The target is a flavin reductase-like domain-containing protein from Pseudonocardiaceae, possibly just one domain of it.

Target sequence: MDRTGERFRRTASRFPTGVTVLSTVVDGQPHGMTVNAFTSVSVDPLMILVSVNHDSRTYRHISSSAVFAVTMLSAGQEGVARAFADPKRPSGARSFVDIPWRAAPYTGCPILPEGVGYFDCVLDRIHPVGDHAVLIGAVRAFDVLTGRPPLLFLHSEFTEPGRPSPKGKQR

Starting minibinder: MSSSFSSSALEEYLSALRSGDPSAFASFLSRNPEALDEYMAIAREVRKEFGLDPDDFEEIKRLAGERLAERMAQ

All structures and binding outcomes here are predictions, with no measured affinities behind them.

Step 1 makes two changes in the binder's helix 4, F57A and K61R, and the pair comes out ahead of the starting design in the prediction. F57 lay against target R60 and H61, whereas the small A57 meets only R60. K61 rested on target S64, while R61 hydrogen-bonds to target S63, including its backbone, a role that suits arginine's array of donors. Elsewhere, binder P54 and I60 gain contact with target V26 and S64, and binder P22, S23 and R44 loosen against target I126, R125 and D27. The new hydrogen bonding may explain the gain, though neither change is tested alone. This design becomes the current lead.

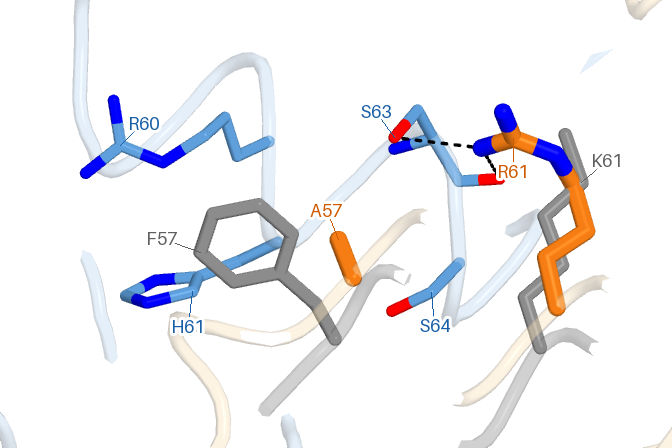
F57A and K61R near target R60, H61, S63 and S64, with old side chains in gray, new ones in orange and target residues in blue. These views use one predicted model apiece and draw its polar contacts as dashes; the discussion ignores those that don't recur across predictions.

Step 2 tries L36Y and R61E, and the modelled interface deteriorates sharply. L36, in binder helix 3, sat against target V122, and R61 bonded to target S63; the variant cannot be placed reliably on the target. Tyrosine may be too bulky beside the valine, and glutamate cannot donate a hydrogen bond to a backbone carbonyl. Either could be responsible, and both are dropped.

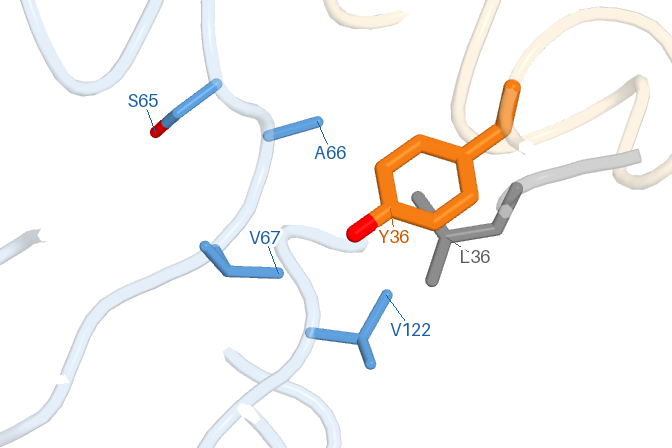
L36Y beside target S65, A66, V67 and V122.

Step 3 combines P22A, R44K and A57F, which together underperform the current lead in silico. A22, in binder helix 2, grazes target I126 just as the proline did. K44, in helix 3, settles more closely against target D27 than the arginine, and F57 regains target H61 alongside R60. However, binder P54 and I60 lose their contacts with target V26 and S64. Those appeared when the phenylalanine was removed, so the ring may hold this part of the binder away from the surface. None of the changes is kept.

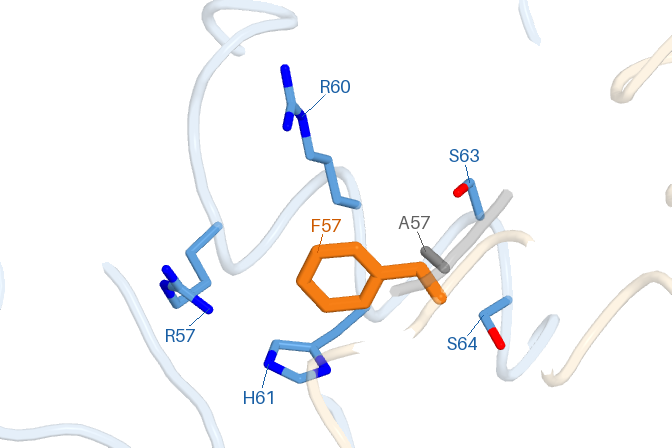
A57F among target R57, R60, H61, S63 and S64.

In step 4, A26Y, Y39S and K48H come out far behind in the prediction. A26, in binder helix 2, fitted against target L123. Y39, in helix 3, lay on target S64 and hydrogen-bonded to its backbone, while K48, further along that helix, had no lasting partner. No dependable complex emerges. Serine keeps a hydroxyl but has little of tyrosine's reach, and a ring at 26 could crowd the target's strand; the effects cannot be separated. The current lead stands.

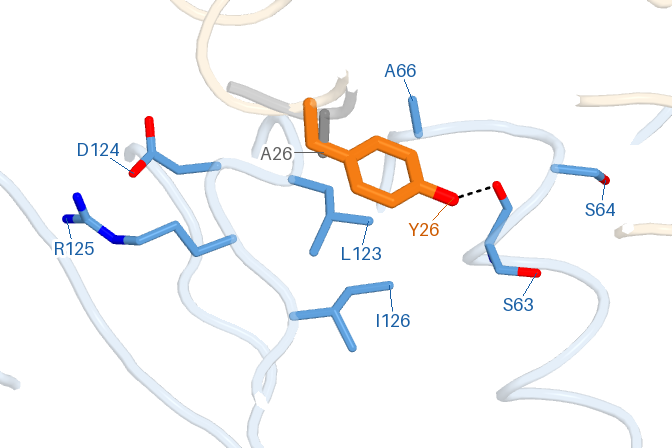
A26Y near target S63, S64, A66 and L123 through I126.

Step 5 puts Y39W, M40L and K48I into binder helix 3, a set predicted to weaken binding greatly. The model no longer finds a trustworthy binding arrangement. Previously Y39 bonded to the backbone of target S64, M40 touched target V67, and K48 stayed clear of the interface. Tryptophan is aromatic but wider than tyrosine and lacks its hydroxyl, which makes it a plausible suspect, though the other changes may contribute. The set is discarded.

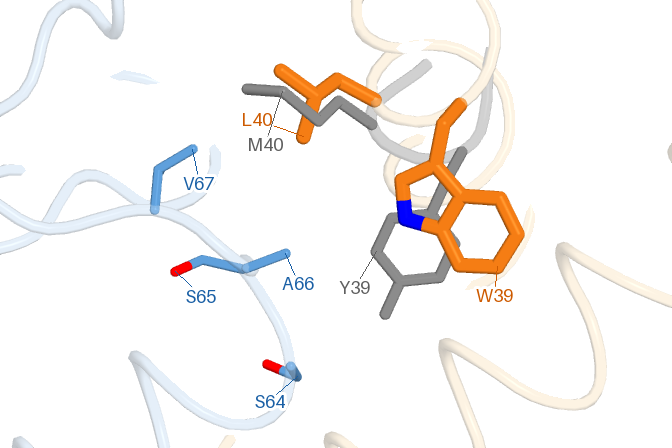
Y39W and M40L, laid onto the current lead's pose, with target S64, S65, A66 and V67.

With S23D and I60V in step 6, the modelled interface deteriorates. In binder helix 2, D23 preserves the serine's hydrogen bond to the backbone of target I126, nestles against target R125 and I126, and forms a salt bridge with R125. In helix 4, the shorter V60 loses the isoleucine's contact with target S64. That loss may outweigh the salt bridge, since exposed charge pairs often give little once the cost of shedding water is paid. Neither change is carried forward.

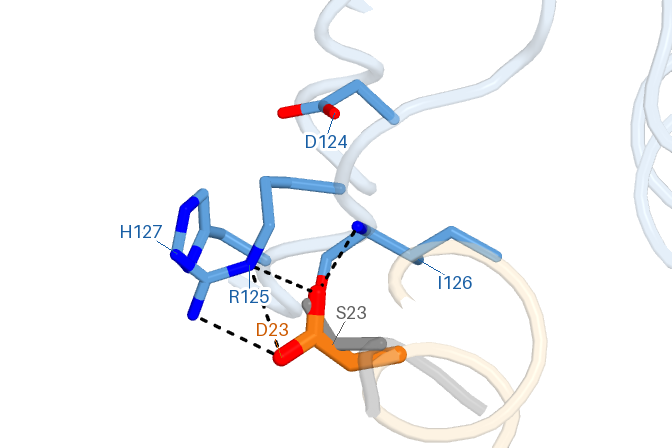
S23D alongside target D124, R125, I126 and H127.

Step 7 changes only L36M, and the variant underperforms by a wide margin in silico. M36 retains the leucine's contact with target V122 and also reaches target A66, while binder M40 loses target V67. These contacts hardly explain so large a drop. Perhaps the branched leucine seats helix 3 in a way that the longer, more flexible methionine cannot. L36 stays.

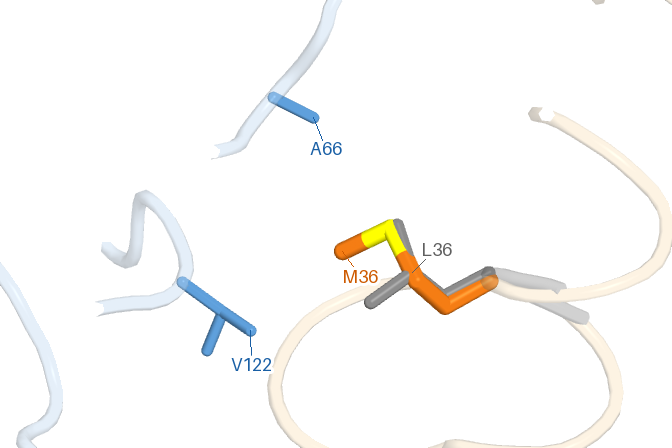
L36M next to target A66 and V122.

Step 8 brings A26F, L36I and A57Y, and the design comes out behind in the prediction. Where A26 met only target L123, F26 spreads across target S63, A66, L123, D124 and I126. I36 keeps target V122, and Y57 adds target S63 to R60. Binder S23 and Y39 also pick up target R125 and A66. Against this, binder D55 loses its hydrogen bond to target H61, and binder R61 loses one to target S63. The larger rings may be buying surface contact at the expense of polar pairing. A ring can evidently fit at 26, but the current lead is retained.

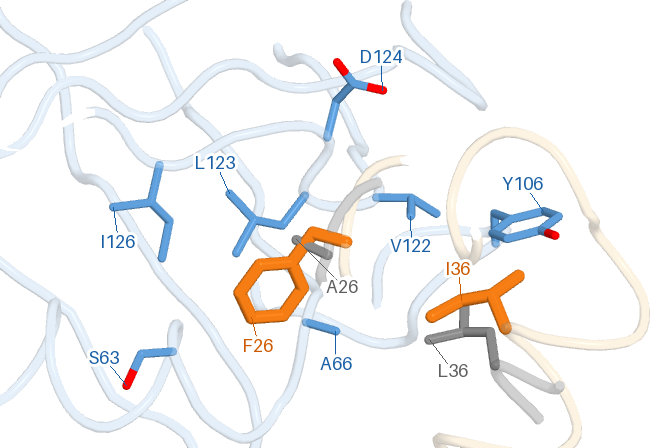
A26F and L36I with target S63, A66, Y106, V122, L123, D124 and I126.

L36N, alone in step 9, is predicted to weaken binding severely. The leucine's contact with target V122 gives way to a complex too uncertain to interpret. Asparagine is close to leucine in shape, but its amide needs hydrogen-bond partners that a valine side chain cannot offer. Taken with L36M, this suggests that the site is sensitive to both polarity and shape. The change is rejected.

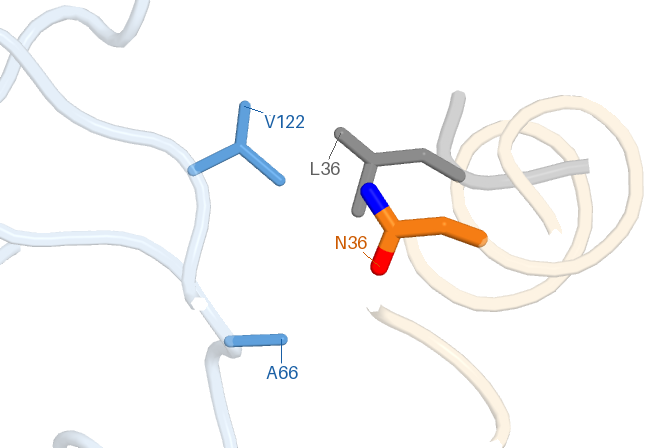
L36N facing target A66 and V122.

Step 10 tests Y39G by itself, and the modelled interface deteriorates drastically, with no reliable docking. Glycine removes both the ring that lay on target S64 and the hydroxyl available to bond with its backbone, and it may also loosen binder helix 3. This isolates position 39 as important and could account for steps 4 and 5, where the tyrosine was also replaced. Y39 remains.

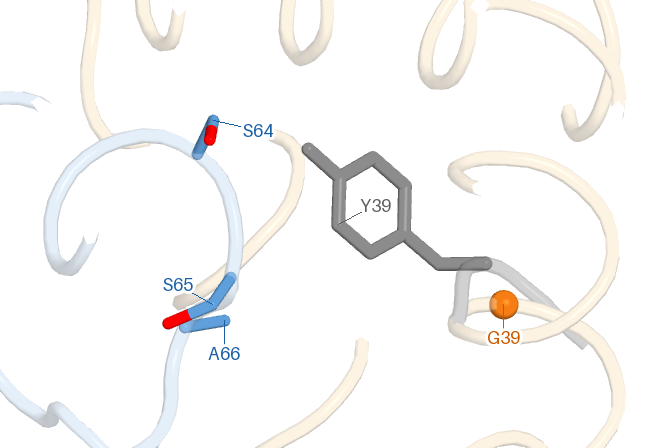
Y39G, overlaid on the current lead's pose, beside target S64, S65 and A66.

Step 11 pairs P22Q with S23V in binder helix 2, and the result falls far behind in the prediction. P22 only skimmed target I126, while S23 hydrogen-bonded to that residue's backbone; the variant's placement is unresolved. Valine has no polar side-chain group for such a bond, unlike the aspartate of step 6, and glutamine is an unpromising partner for isoleucine. Which matters more is unknown, and both are set aside.

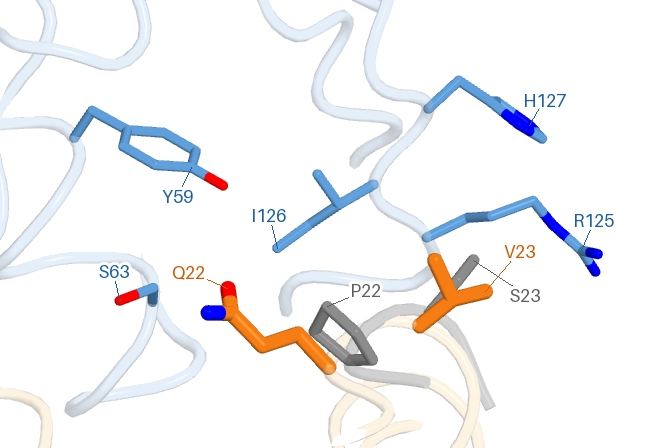
P22Q and S23V near target Y59, S63, R125, I126 and H127.

Y39R, R47K and D55M make up step 12 and underperform heavily in silico. In the current lead, Y39 bonds to the backbone of target S64, R47 in helix 3 lies against target V26 and D27, and D55, in the following loop, hydrogen-bonds to target H61. With all three replaced, the model settles on no credible complex. Losing the tyrosine might suffice, so little can be concluded about the other two positions. Nothing is kept.

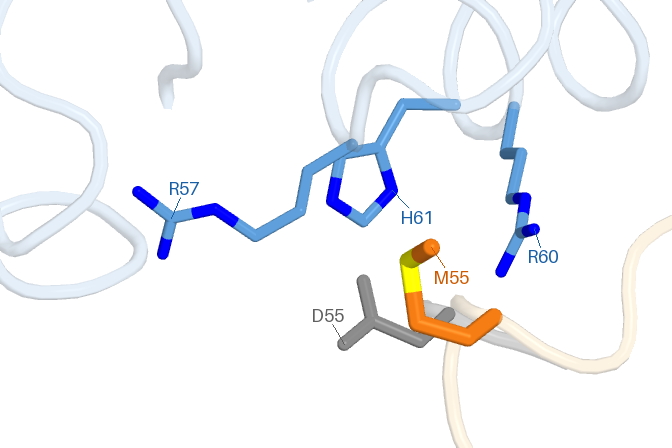
D55M with target R57, R60 and H61.

Step 13 is the single change P22L, which is predicted to strengthen binding. Proline only brushed target I126, but leucine sits firmly against it. Binder S23 regains target R125, while binder M40 slips off target V67. A larger nonpolar side chain probably covers the isoleucine better, consistent with the short alanine and polar glutamine appearing in poorer variants. This design becomes the current lead.

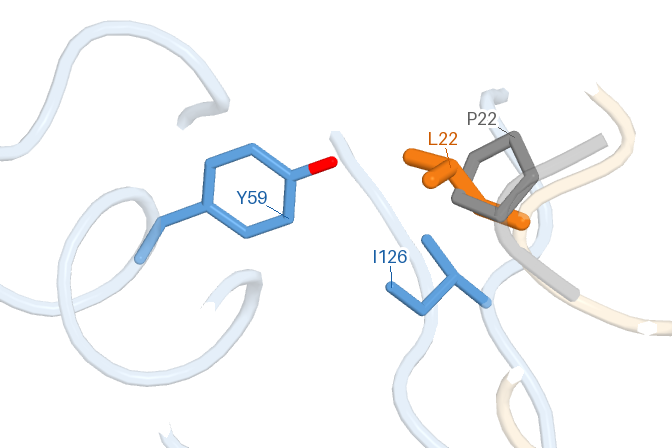
P22L beside target Y59 and I126.

Step 14 introduces L36F and R47A, and the modelled interface deteriorates badly. L36 met target V122 and R47 met target V26 and D27, but the variant has no dependable position on the target. Phenylalanine, though hydrophobic, may be the wrong shape at 36, and alanine gives up both reach and positive charge near the target's aspartate. The two costs cannot be told apart, and the current lead holds.

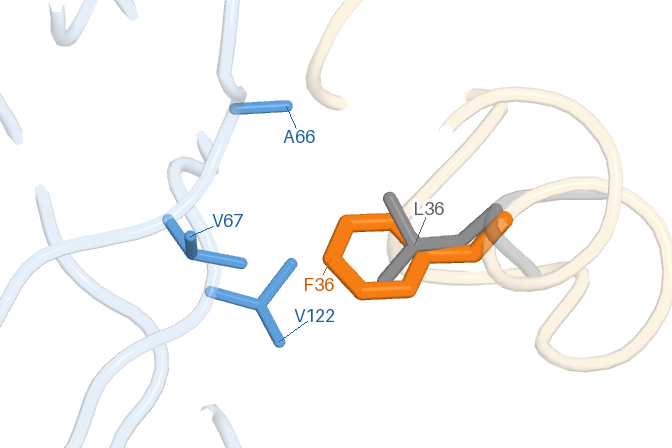
L36F, superimposed on the current lead's pose, near target A66, V67 and V122.

In step 15, S3F, M40H and A43M together outperform the current lead in silico. Position 3, in the binder's N-terminal loop, has no steady partner before or after. In helix 3, M40 only grazed target S65 and V67, whereas H40 hydrogen-bonds to the backbone of S65. A43 made no lasting contact, but M43 extends over target S64 and S65. Binder R44 regains target D27, while binder S23 eases off target R125, and binder Y39 and I60 no longer lie against target S64, although Y39 keeps its hydrogen bond. Better coverage of the end of the target's helix is a likely explanation, but no change can be credited individually. All three enter the current lead.

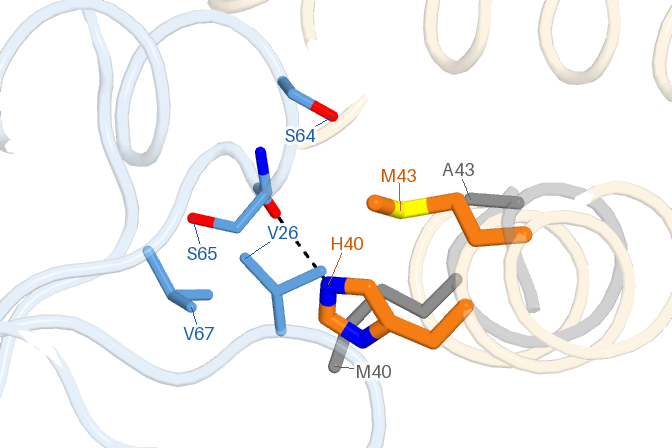
M40H and A43M with target V26, S64, S65 and V67.

Step 16 applies A26S and D55Y, which are predicted to weaken binding substantially. A26 rested against target L123 and D55 hydrogen-bonded to target H61; the variant yields no convincing complex. Serine brings a hydroxyl toward a nonpolar neighbour, and tyrosine replaces a compact, charged acceptor with a large ring. Either may be at fault, and neither is adopted.

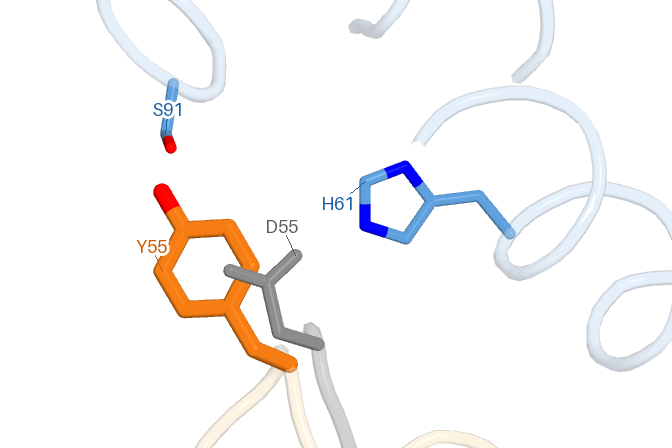
D55Y, placed on the current lead's pose, near target H61 and S91.

The best design overall is the one from step 15, carrying S3F, P22L, M40H, A43M, F57A and K61R. It comes out far ahead of the start in the prediction, with a confidently modelled interface.

Final minibinder: MSFSFSSSALEEYLSALRSGDLSAFASFLSRNPEALDEYHAIMREVRKEFGLDPDDAEEIRRLAGERLAERMAQ

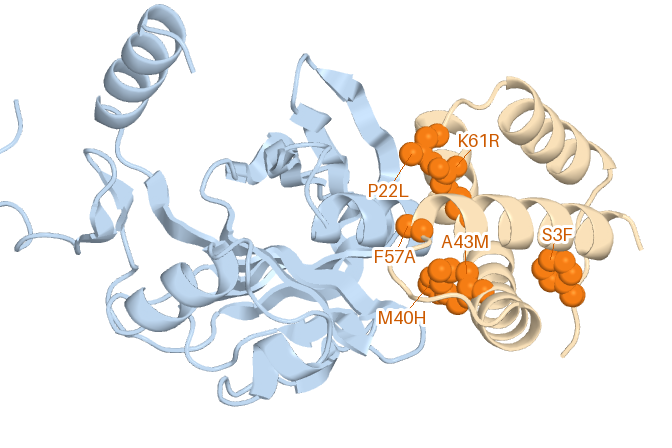
The whole final complex, with the target in pale blue, the binder in pale orange and side chains that differ from the start as orange spheres.

The predictions favor a binder that pairs well-fitted nonpolar side chains with hydrogen bonds to the target's exposed backbone. The clearest evidence comes from single changes: binder position 22 favors leucine against target I126, position 36 leucine against target V122, and position 39 tyrosine bonding to the backbone of target S64. Along the target's strands, the favored design also keeps a small A26 against L123 and a polar S23 at the backbone of I126. Binder S27 and S30, never varied, hydrogen-bond to target D124, with S30 also bonding to target R140.

Support for the remaining positions comes from combined changes. Around the target's helix, the predictions favor hydrogen-bonding H40 and R61 at the backbones of target S65 and S63, a long M43 across target S64 and S65, a small A57 by target R60, and D55 paired with target H61. Binder R44 and R47 supply positive charge at target D27, and P54 covers target V26.

The predictions argue against replacing L36, even with methionine, or giving up Y39. More tentatively, they disfavor rings at 26 and 57 and the loss of polar groups at 23 and 55. Extra contact or a new salt bridge is no guarantee of a better modelled interface when existing interactions are lost along the way.